# Nanobody variants against a Rickettsiaceae endonuclease

The site on this Rickettsiaceae endonuclease mixes acidic side chains, nonpolar patches and exposed backbone across a strand, short helices and their adjoining loops. A binder has to cover the nonpolar surface while compensating the charged and polar groups for the water they lose.

Target sequence: MTFFVSCKFMKQPIVYIVTNKKNGILYTGVTSNLIKRVYQHKNDIIRGFSKKYNCKILVFYEIHETMNSVINREKQIKAGSRDKKIKLIEQTNINWDDLYNEIIL

Starting nanobody sequence: EVQLVESGGGLVQPGGSLRLSCAASGFTFSQYPMSWVRQAPGKGLEWVADIGPSGRRIYYVDSVKGRFTISRDNAKKSLYLQMNSLRAEDTAVYYCARLKTMGPSPEDIDHRGQGTLVTVSS

Here is the predicted structure of the unmutated complex.
């Protein structure tokens, strides 16, 4: 079904955090396709800070309905302290599990 | 339009069981974490259970652990709550909720249904 295939690739504004290890280096990003973006992190396709520090483990994500909302949220998260980012991760993911397998299935 | 329609509530004696269902429409169900929340008369919303998009990550409030089981069927776009060993304290309106992210905060809810009443009374 064409609509069903389109739903599989429907874009959603998502703010996310990837890390290299528990309590490690944190990278905050925004994407309209979380599965593709995390795949790109895991395969060293994303250049810059996250590649330099090997940030490949998805530890947090938050789904928004508009790009404006998610961009404002990203700015808020990036402006926060490291402790605030850790609290955000740990309120939903205390063990820093890689959430990638949860979103691809 | 996002719609969440709960069913399965009713009157049950302490120690009894109920199974709540939630039919979802108007969004890609399999992409969202989902939750059951409840509201007892005169009280605020209480988080009961969360389930991730694939069904692999599941969290419960301590007061229901071992008694309640949250589950989902992504093919049927349905969310469930099996409630066993019910107590008077479980009396509440139960709401199916779509989450922005998993977590015990009401701020993580972006849509919820109209609720189904569960009354546990002898």
């Amino acid at each position: 079904m064409t609509f069903f295939v389109s739903c599989k690739f429907m874009k959603q504004p998502i703010v996310y955090i990837v890390t290299n290890k528990k309590n490690g280096i944190l990278y905050t990003g925004v994407t309209s396709n979380l599965i593709k973006r995390v795949y790109q992190h895991k395969n060293d396709i994303i250049r810059g800070f996250s590649k330099k520090y090997n940030c490949k483990i998805l530890v947090f994500y938050e789904i928004h309905e508009t790009m404006n909302s998610v961009i404002n949220r990203e700015k808020q998260i990036k402006a926060g302290s490291r402790d605030k980012k850790i609290k955000l991760i740990e309120q939903t993911n205390i063990n820093w599990d890689d959430l990638y397998n949860e979103i691809i299935l | 339009e996002v719609q969440l329609v709960e069913s399965g509530g009713g009157l049950v004696q302490p120690g009894g069981s109920l199974r709540l269902s939630c039919a979802a429409s108007g969004f890609t169900f399999s992409q969202y974490p989902m939750s059951w929340v409840r509201q007892a008369p005169g009280k605020g919303l209480e988080w009961v259970a969360d389930i991730g998009p694939s069904g692999r990550r599941i969290y419960y409030v301590d007061s229901v652990k071992g008694r309640f089981t949250i589950s989902r069927d992504n093919a049927k776009k349905s969310l469930y709550l099996q409630m066993n060993s019910l107590r008077a304290e479980d009396t509440a309106v139960y709401y199916c909720a779509r989450l922005k992210t998993m977590g015990p905060s009401p701020e993580d809810i972006d849509h919820r249904g109209q609720g189904t009443l569960v009354t546990v009374s002898s």

Residues are numbered sequentially along each chain, not by an antibody scheme. All structures and binding outcomes are predictions from a modeled interface, not measurements. Each design is made from the best one so far, the incumbent, and compared with it.

## CDR2 and the surrounding contacts

The model estimates that S54D diminishes binding. In the starting design, S54 of CDR2 hydrogen-bonds to the backbone of target E102 and rests against target E102 and L105. Aspartate removes the hydroxyl donor and brings a negative charge toward a glutamate, a plausible cost in this background. The variant cannot be placed reliably on the target, so that explanation is an inference.

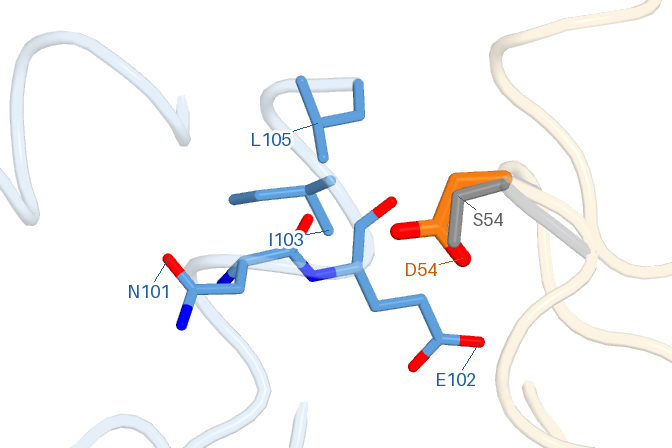
S54D overlaid on the earlier design's pose near target N101, E102, I103 and L105, with the old side chain gray, the new one orange and target residues blue. Here and below, any dashes link polar atoms that lie close in one sampled model; only those that persist from model to model count as bonds in the text.

Between the incumbent and a design carrying P33M and R57I, the better predicted binder is the incumbent. Binder P33 in CDR1 only grazes target Y61 and I63. Binder R57 in CDR2 does much more: it hydrogen-bonds to the backbone of target T92, lies against target L99 and E102, and forms a salt bridge with the latter. Isoleucine can supply neither polar interaction, although the variant's pose is uncertain and either swap could be responsible.

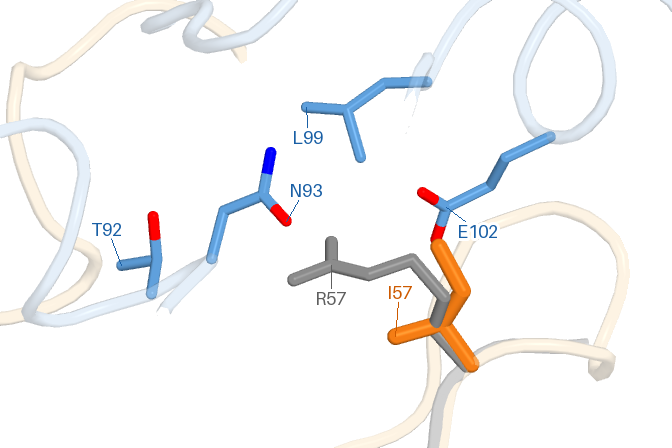
R57I overlaid on the earlier pose, with target T92, N93, L99 and E102.

Predicted affinity following R56K and M102P turns out lower. Binder R56 donates a hydrogen bond to the backbone of target N101 and contacts target L105, while M102 in CDR3 sits against target T92. Lysine keeps the charge with less reach, and proline shortens the side chain and constrains the loop. No dependable pose is available to show which matters.

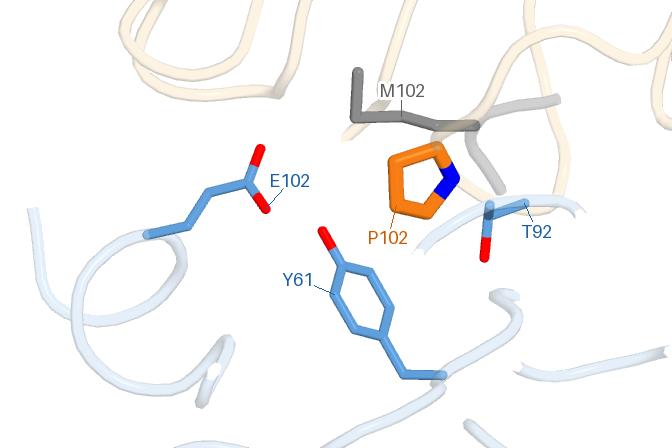
M102P beside target Y61, T92 and E102.

With R57V and Y59Q, the modeled interface is likely worse than the incumbent's. Binder Y59 in CDR2 has no consistent target contact at this stage, so suspicion falls on the loss of R57, whose length and charge valine lacks. The swaps are not separated, however, and the new contacts are unresolved.

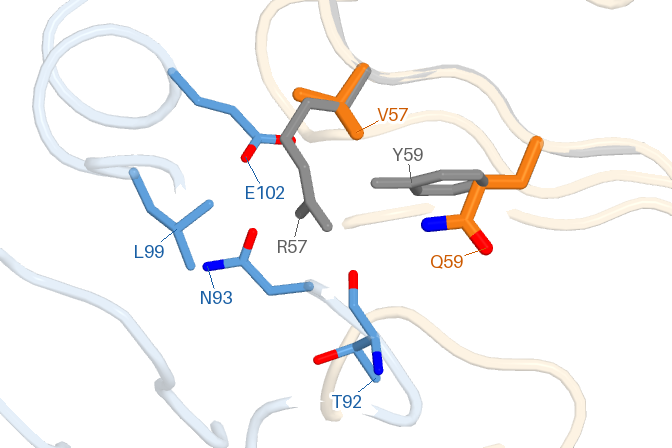
R57V and Y59Q overlaid on the earlier pose, with target T92, N93, L99 and E102.

The model estimates that S54I with P104A weakens binding. Isoleucine puts a branched hydrocarbon where binder S54 bonds to the backbone of target E102. Binder P104 in CDR3 only brushes target Q91, but alanine could loosen the loop. Without a settled pose, both remain possibilities.

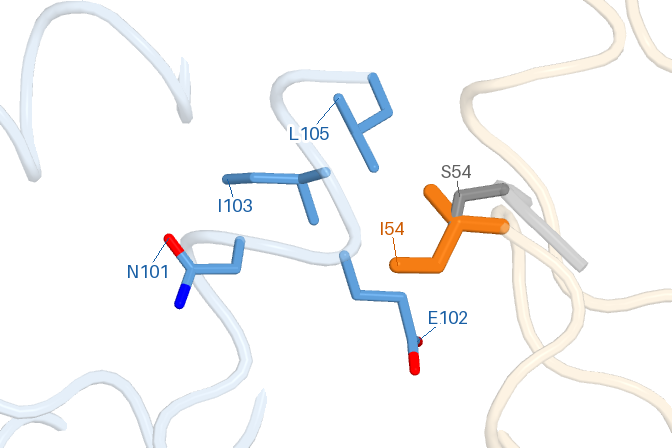
S54I beside target N101, E102, I103 and L105.

Of the incumbent and a design with P33H and M102P, the incumbent is expected to bind better. Histidine adds a polar ring where binder P33 skims target Y61 and I63, and proline again replaces the methionine that covers target T92. Both designs containing M102P rank lower, but neither isolates it or yields a trustworthy pose.

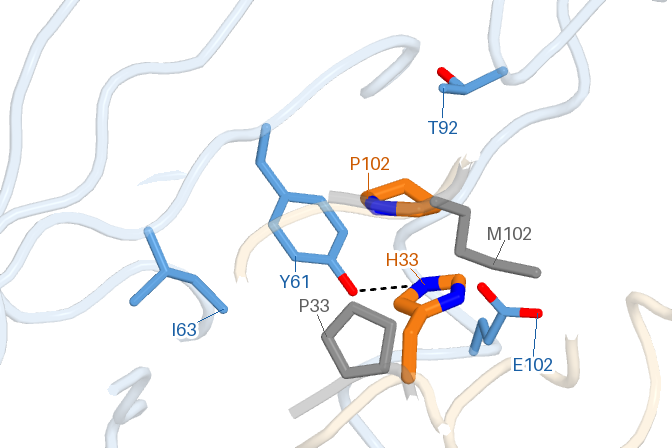
M102P and P33H with target Y61, I63, T92 and E102.

Computed affinity after S54K and R57W is lower. Both original binder residues contact target E102, and both hydrogen-bond to target backbone. Lysine might seem suited to an acidic neighbor, but the pair removes a small hydroxyl and trades a flexible cation for a bulky ring. The geometry is uncertain, though the result suggests that keeping a positive charge nearby is not enough.

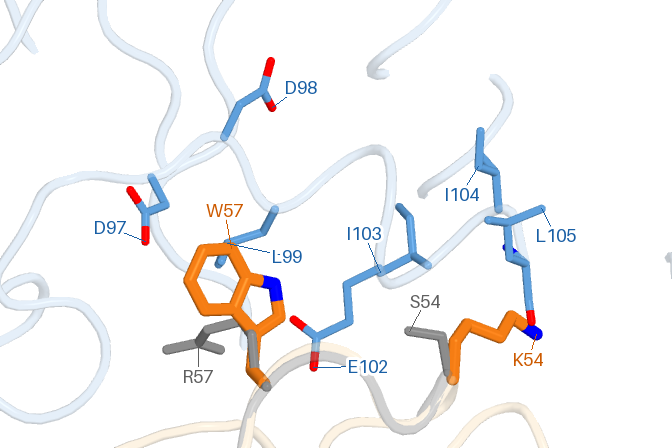
R57W and S54K overlaid on the earlier pose, with target residues including D97, L99, E102 and L105.

The interface predicted for P53R, R57H and T101Y is likely poorer than the incumbent's. Binder P53 rests on target E102, and T101 in CDR3 hydrogen-bonds to the backbone of target Y61 while touching target E62. Larger residues could crowd both spots, and histidine is shorter than R57 and mostly neutral. The model finds no convincing placement, and the three effects cannot be separated.

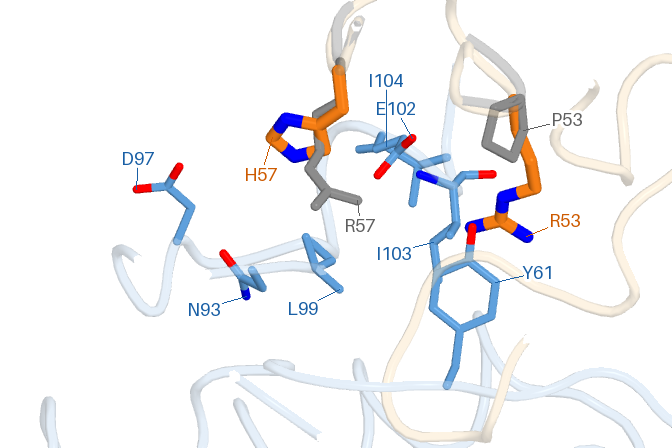
R57H and P53R overlaid on the earlier pose, with target residues including Y61, D97, L99 and E102.

## The CDR3 tip, CDR1 and position 57

The model estimates that G103S leaves binding about the same, and the swap is not kept. Glycine and serine at this CDR3 position both make only glancing contact with target T92. Elsewhere, binder S54 gains hydrogen bonds to target E102, and binder R57 moves its salt bridge from target E102 to D97. The position appears to accept a small polar side chain without benefiting from it.

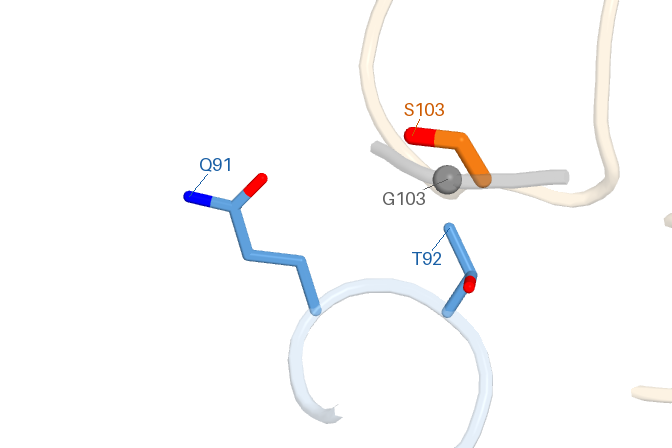
G103S beside target Q91 and T92.

Between the incumbent and a design combining Y32N, P33W and R57M, the prediction favors the incumbent. Binder Y32 in CDR1 hydrogen-bonds to target Q12 and lies against target Q12 and I63. Asparagine offers less surface there, tryptophan adds considerable bulk next door, and methionine mimics the stem of R57 without its polar head. Any of these could contribute, and the variant has no reliable pose.

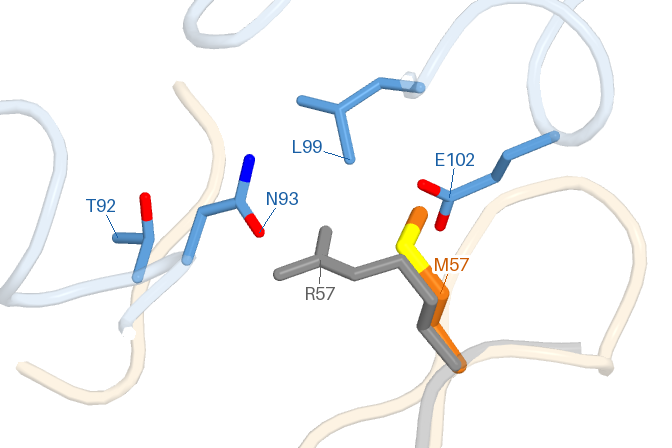
R57M overlaid on the earlier pose, with target T92, N93, L99 and E102.

Predicted affinity following Y32L, R57K and R98G comes out lower. Leucine lacks the hydroxyl of binder Y32, and glycine removes the salt bridge from R98 in CDR3 to target E65. Lysine preserves the charge at binder position 57, but with the other swaps present and the pose unresolved, its adequacy as a substitute is unknown.

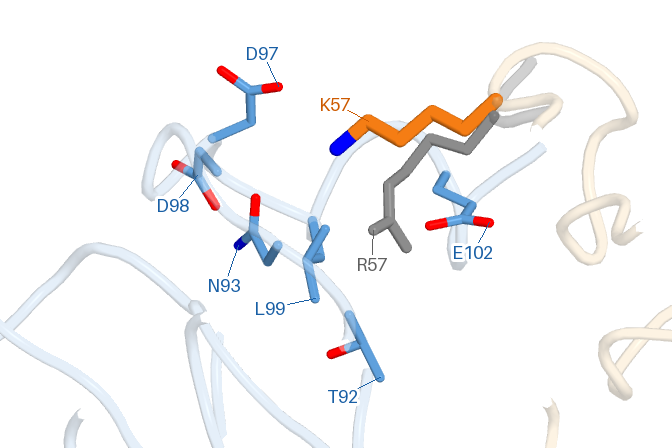
R57K overlaid on the earlier pose, with target residues including T92, D97, L99 and E102.

For Q31T with R57H, the modeled interface is likely worse than the incumbent's. Binder Q31 in CDR1 hydrogen-bonds to target Q12, which the shorter threonine may not reach. Histidine may likewise fail to span target T92 and E102 as arginine does, though no firm placement supports either idea. The starting design remains the incumbent.

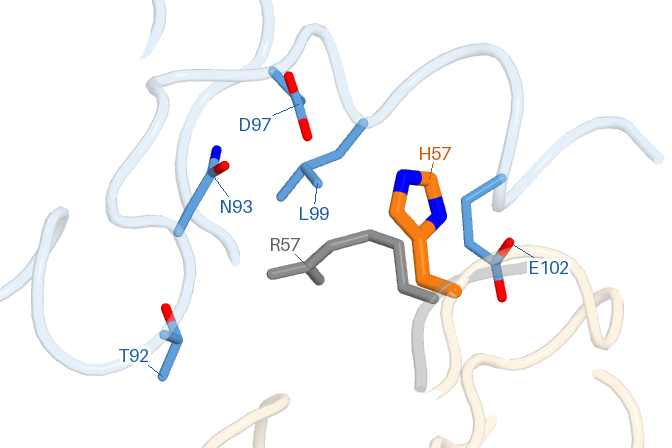
R57H with target T92, N93, D97, L99 and E102.

## CDR3 near target E65 and Q91

The model estimates that D110S with H111R boosts binding, and this design becomes the incumbent. Binder D110 holds a negative charge close to target E65, which binder H111 hardly contacts. After the swaps, neutral S110 only grazes that glutamate and R111 forms a salt bridge with it. Binder Y59 also gains a hydrogen bond to the backbone of target T92. Exchanging repulsion for attraction is a reasonable explanation, although neither swap can be credited alone.

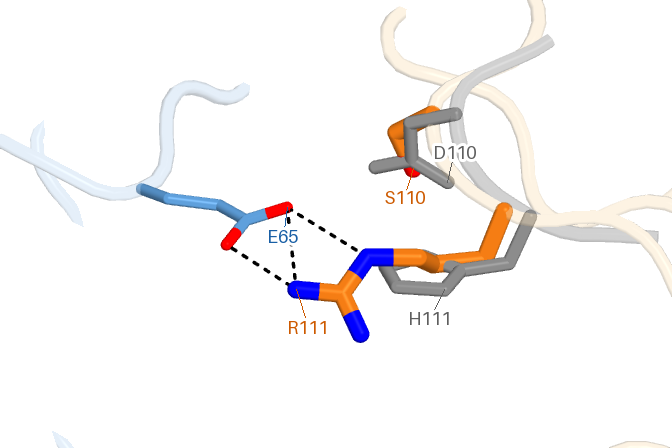
H111R and D110S beside target E65.

Of the incumbent and its P104R variant, the variant is by far the better predicted binder, and the swap is carried forward. The contacts do not explain this gain. Binder P104 lightly touches target Q91 and T92, and R104 only skims Q91. Hydrogen bonds from binder Y59 and M102 to target T92 disappear, as does packing of binder T101 against target F60. Added positive charge near an acidic surface, or release of proline's backbone constraint, may be responsible.

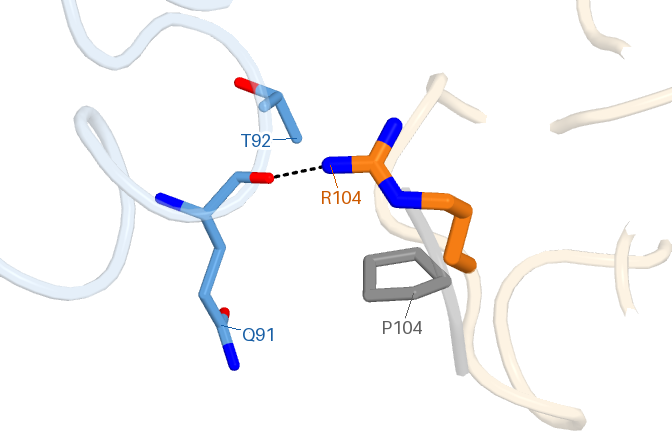
P104R beside target Q91 and T92.

## CDR2 and CDR3 around target T92 and E102

Predicted affinity following R57Y is far lower, so arginine stays. In the incumbent, binder R57 hydrogen-bonds to the backbone of target T92, lies across target L99 and E102, and bonds to E102 through its own backbone. Tyrosine retains only the packing against E102. New contacts from binder R56 to the backbone of target I104 and from binder K100 to target I63 do not compensate, nor does the separation of binder D108 from target E62. This single swap supports the inference that arginine's combination of reach and hydrogen bonding matters here.

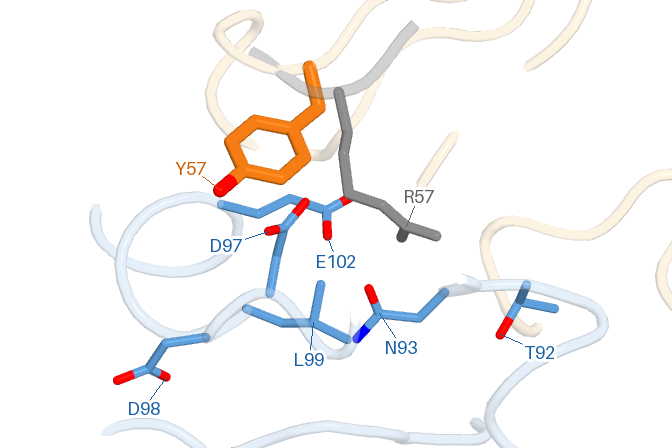
R57Y with target residues including T92, D97, L99 and E102.

With S54D, G103S and R104P, the modeled interface is likely far worse than the incumbent's. Binder S54 is closely hydrogen-bonded to both the backbone and side chain of target E102 and contacts target L105, whereas binder G103 and R104 make only light contact around target Q91. The variant cannot be positioned with confidence. Restoring proline reverses a large predicted gain, and S54D alone is unfavorable in the starting background, so either may contribute.

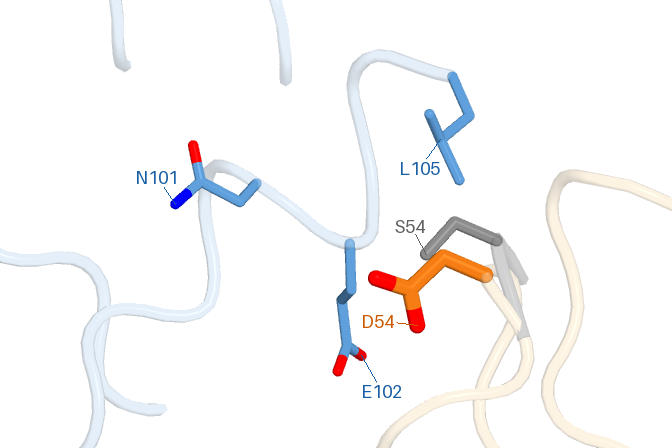
S54D beside target N101, E102 and L105.

The model estimates that S54D, G103S and D108N together improve binding, and all three are kept. Binder D108 in CDR3 sits near the like charge of target E62, whereas neutral N108 only brushes it. Binder S103, like glycine, grazes target Q91 and T92. Binder D54 still rests on target E102, but it loses serine's hydrogen bonds and the contact with target L105, and it puts two negative charges close together. Meanwhile, binder R57 gains a hydrogen bond to target T92, and binder Y59 settles against that threonine and bonds to its backbone.

Relief of repulsion at target E62 and closer engagement of target T92 may outweigh a cost at binder position 54, although D108N is not tested alone. This design shares S54D and G103S with the preceding one, so their opposite outcomes trace to binder positions 104 and 108. A swap retained in a better design is not necessarily helpful itself.

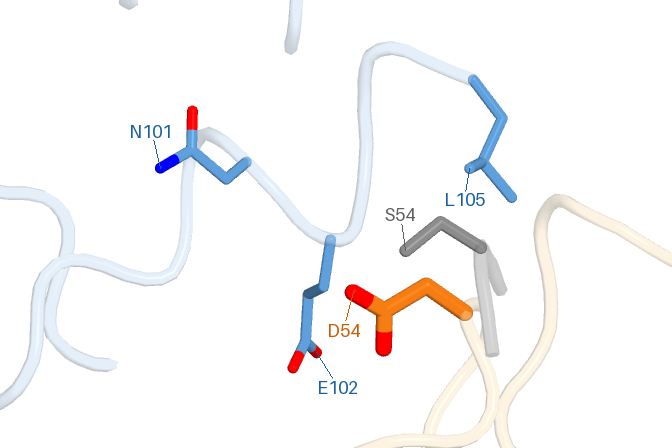
S54D with target N101, E102 and L105.

## The interface as a whole

The best design overall carries S54D, G103S, P104R, D108N, D110S and H111R. It is predicted to bind far better than the start, and its interface is modeled with confidence.

Final sequence: EVQLVESGGGLVQPGGSLRLSCAASGFTFSQYPMSWVRQAPGKGLEWVADIGPDGRRIYYVDSVKGRFTISRDNAKKSLYLQMNSLRAEDTAVYYCARLKTMSRSPENISRRGQGTLVTVSS

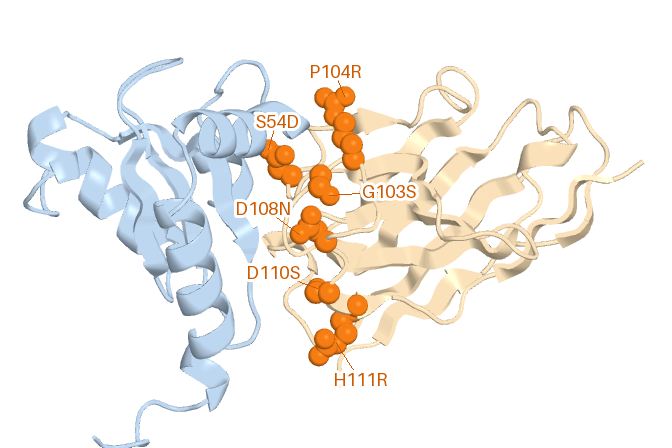
The whole final complex, with the target pale blue, the binder pale orange and side chains that differ from the start shown as orange spheres.

The predictions favor a CDR3 that meets the target's glutamates with positive or neutral side chains. Binder R98 and R111 pair with target E65, while neutral polar residues at binder positions 108 and 110 avoid repelling target E62 and E65. Arginine is strongly preferred to proline at binder position 104. It reaches the backbone of target Q91 in the final model, though the source of its advantage remains uncertain.

In CDR2, the predictions favor arginine at position 57, spanning target T92, L99 and E102, with binder Y59 alongside on T92. Binder K100 and T101 hydrogen-bond to the target strand's backbone at I63 and Y61, and the flexible, nonpolar binder M102 covers target T92. In CDR1, Q31 and Y32 offer hydrogen bonds to target Q12, and the tyrosine also lies against target I63. Apart from R57, the case for these residues rests on modeled contacts and, for some, on combined swaps.

The predictions argue against replacing binder R57, placing acidic residues opposite target E62 and E65, and keeping proline at binder position 104. More tentatively, they disfavor proline at binder position 102 and bulky residues at 33 and 54. Aspartate at 54 is tolerated in the final combination, but no comparison shows it to be better than serine.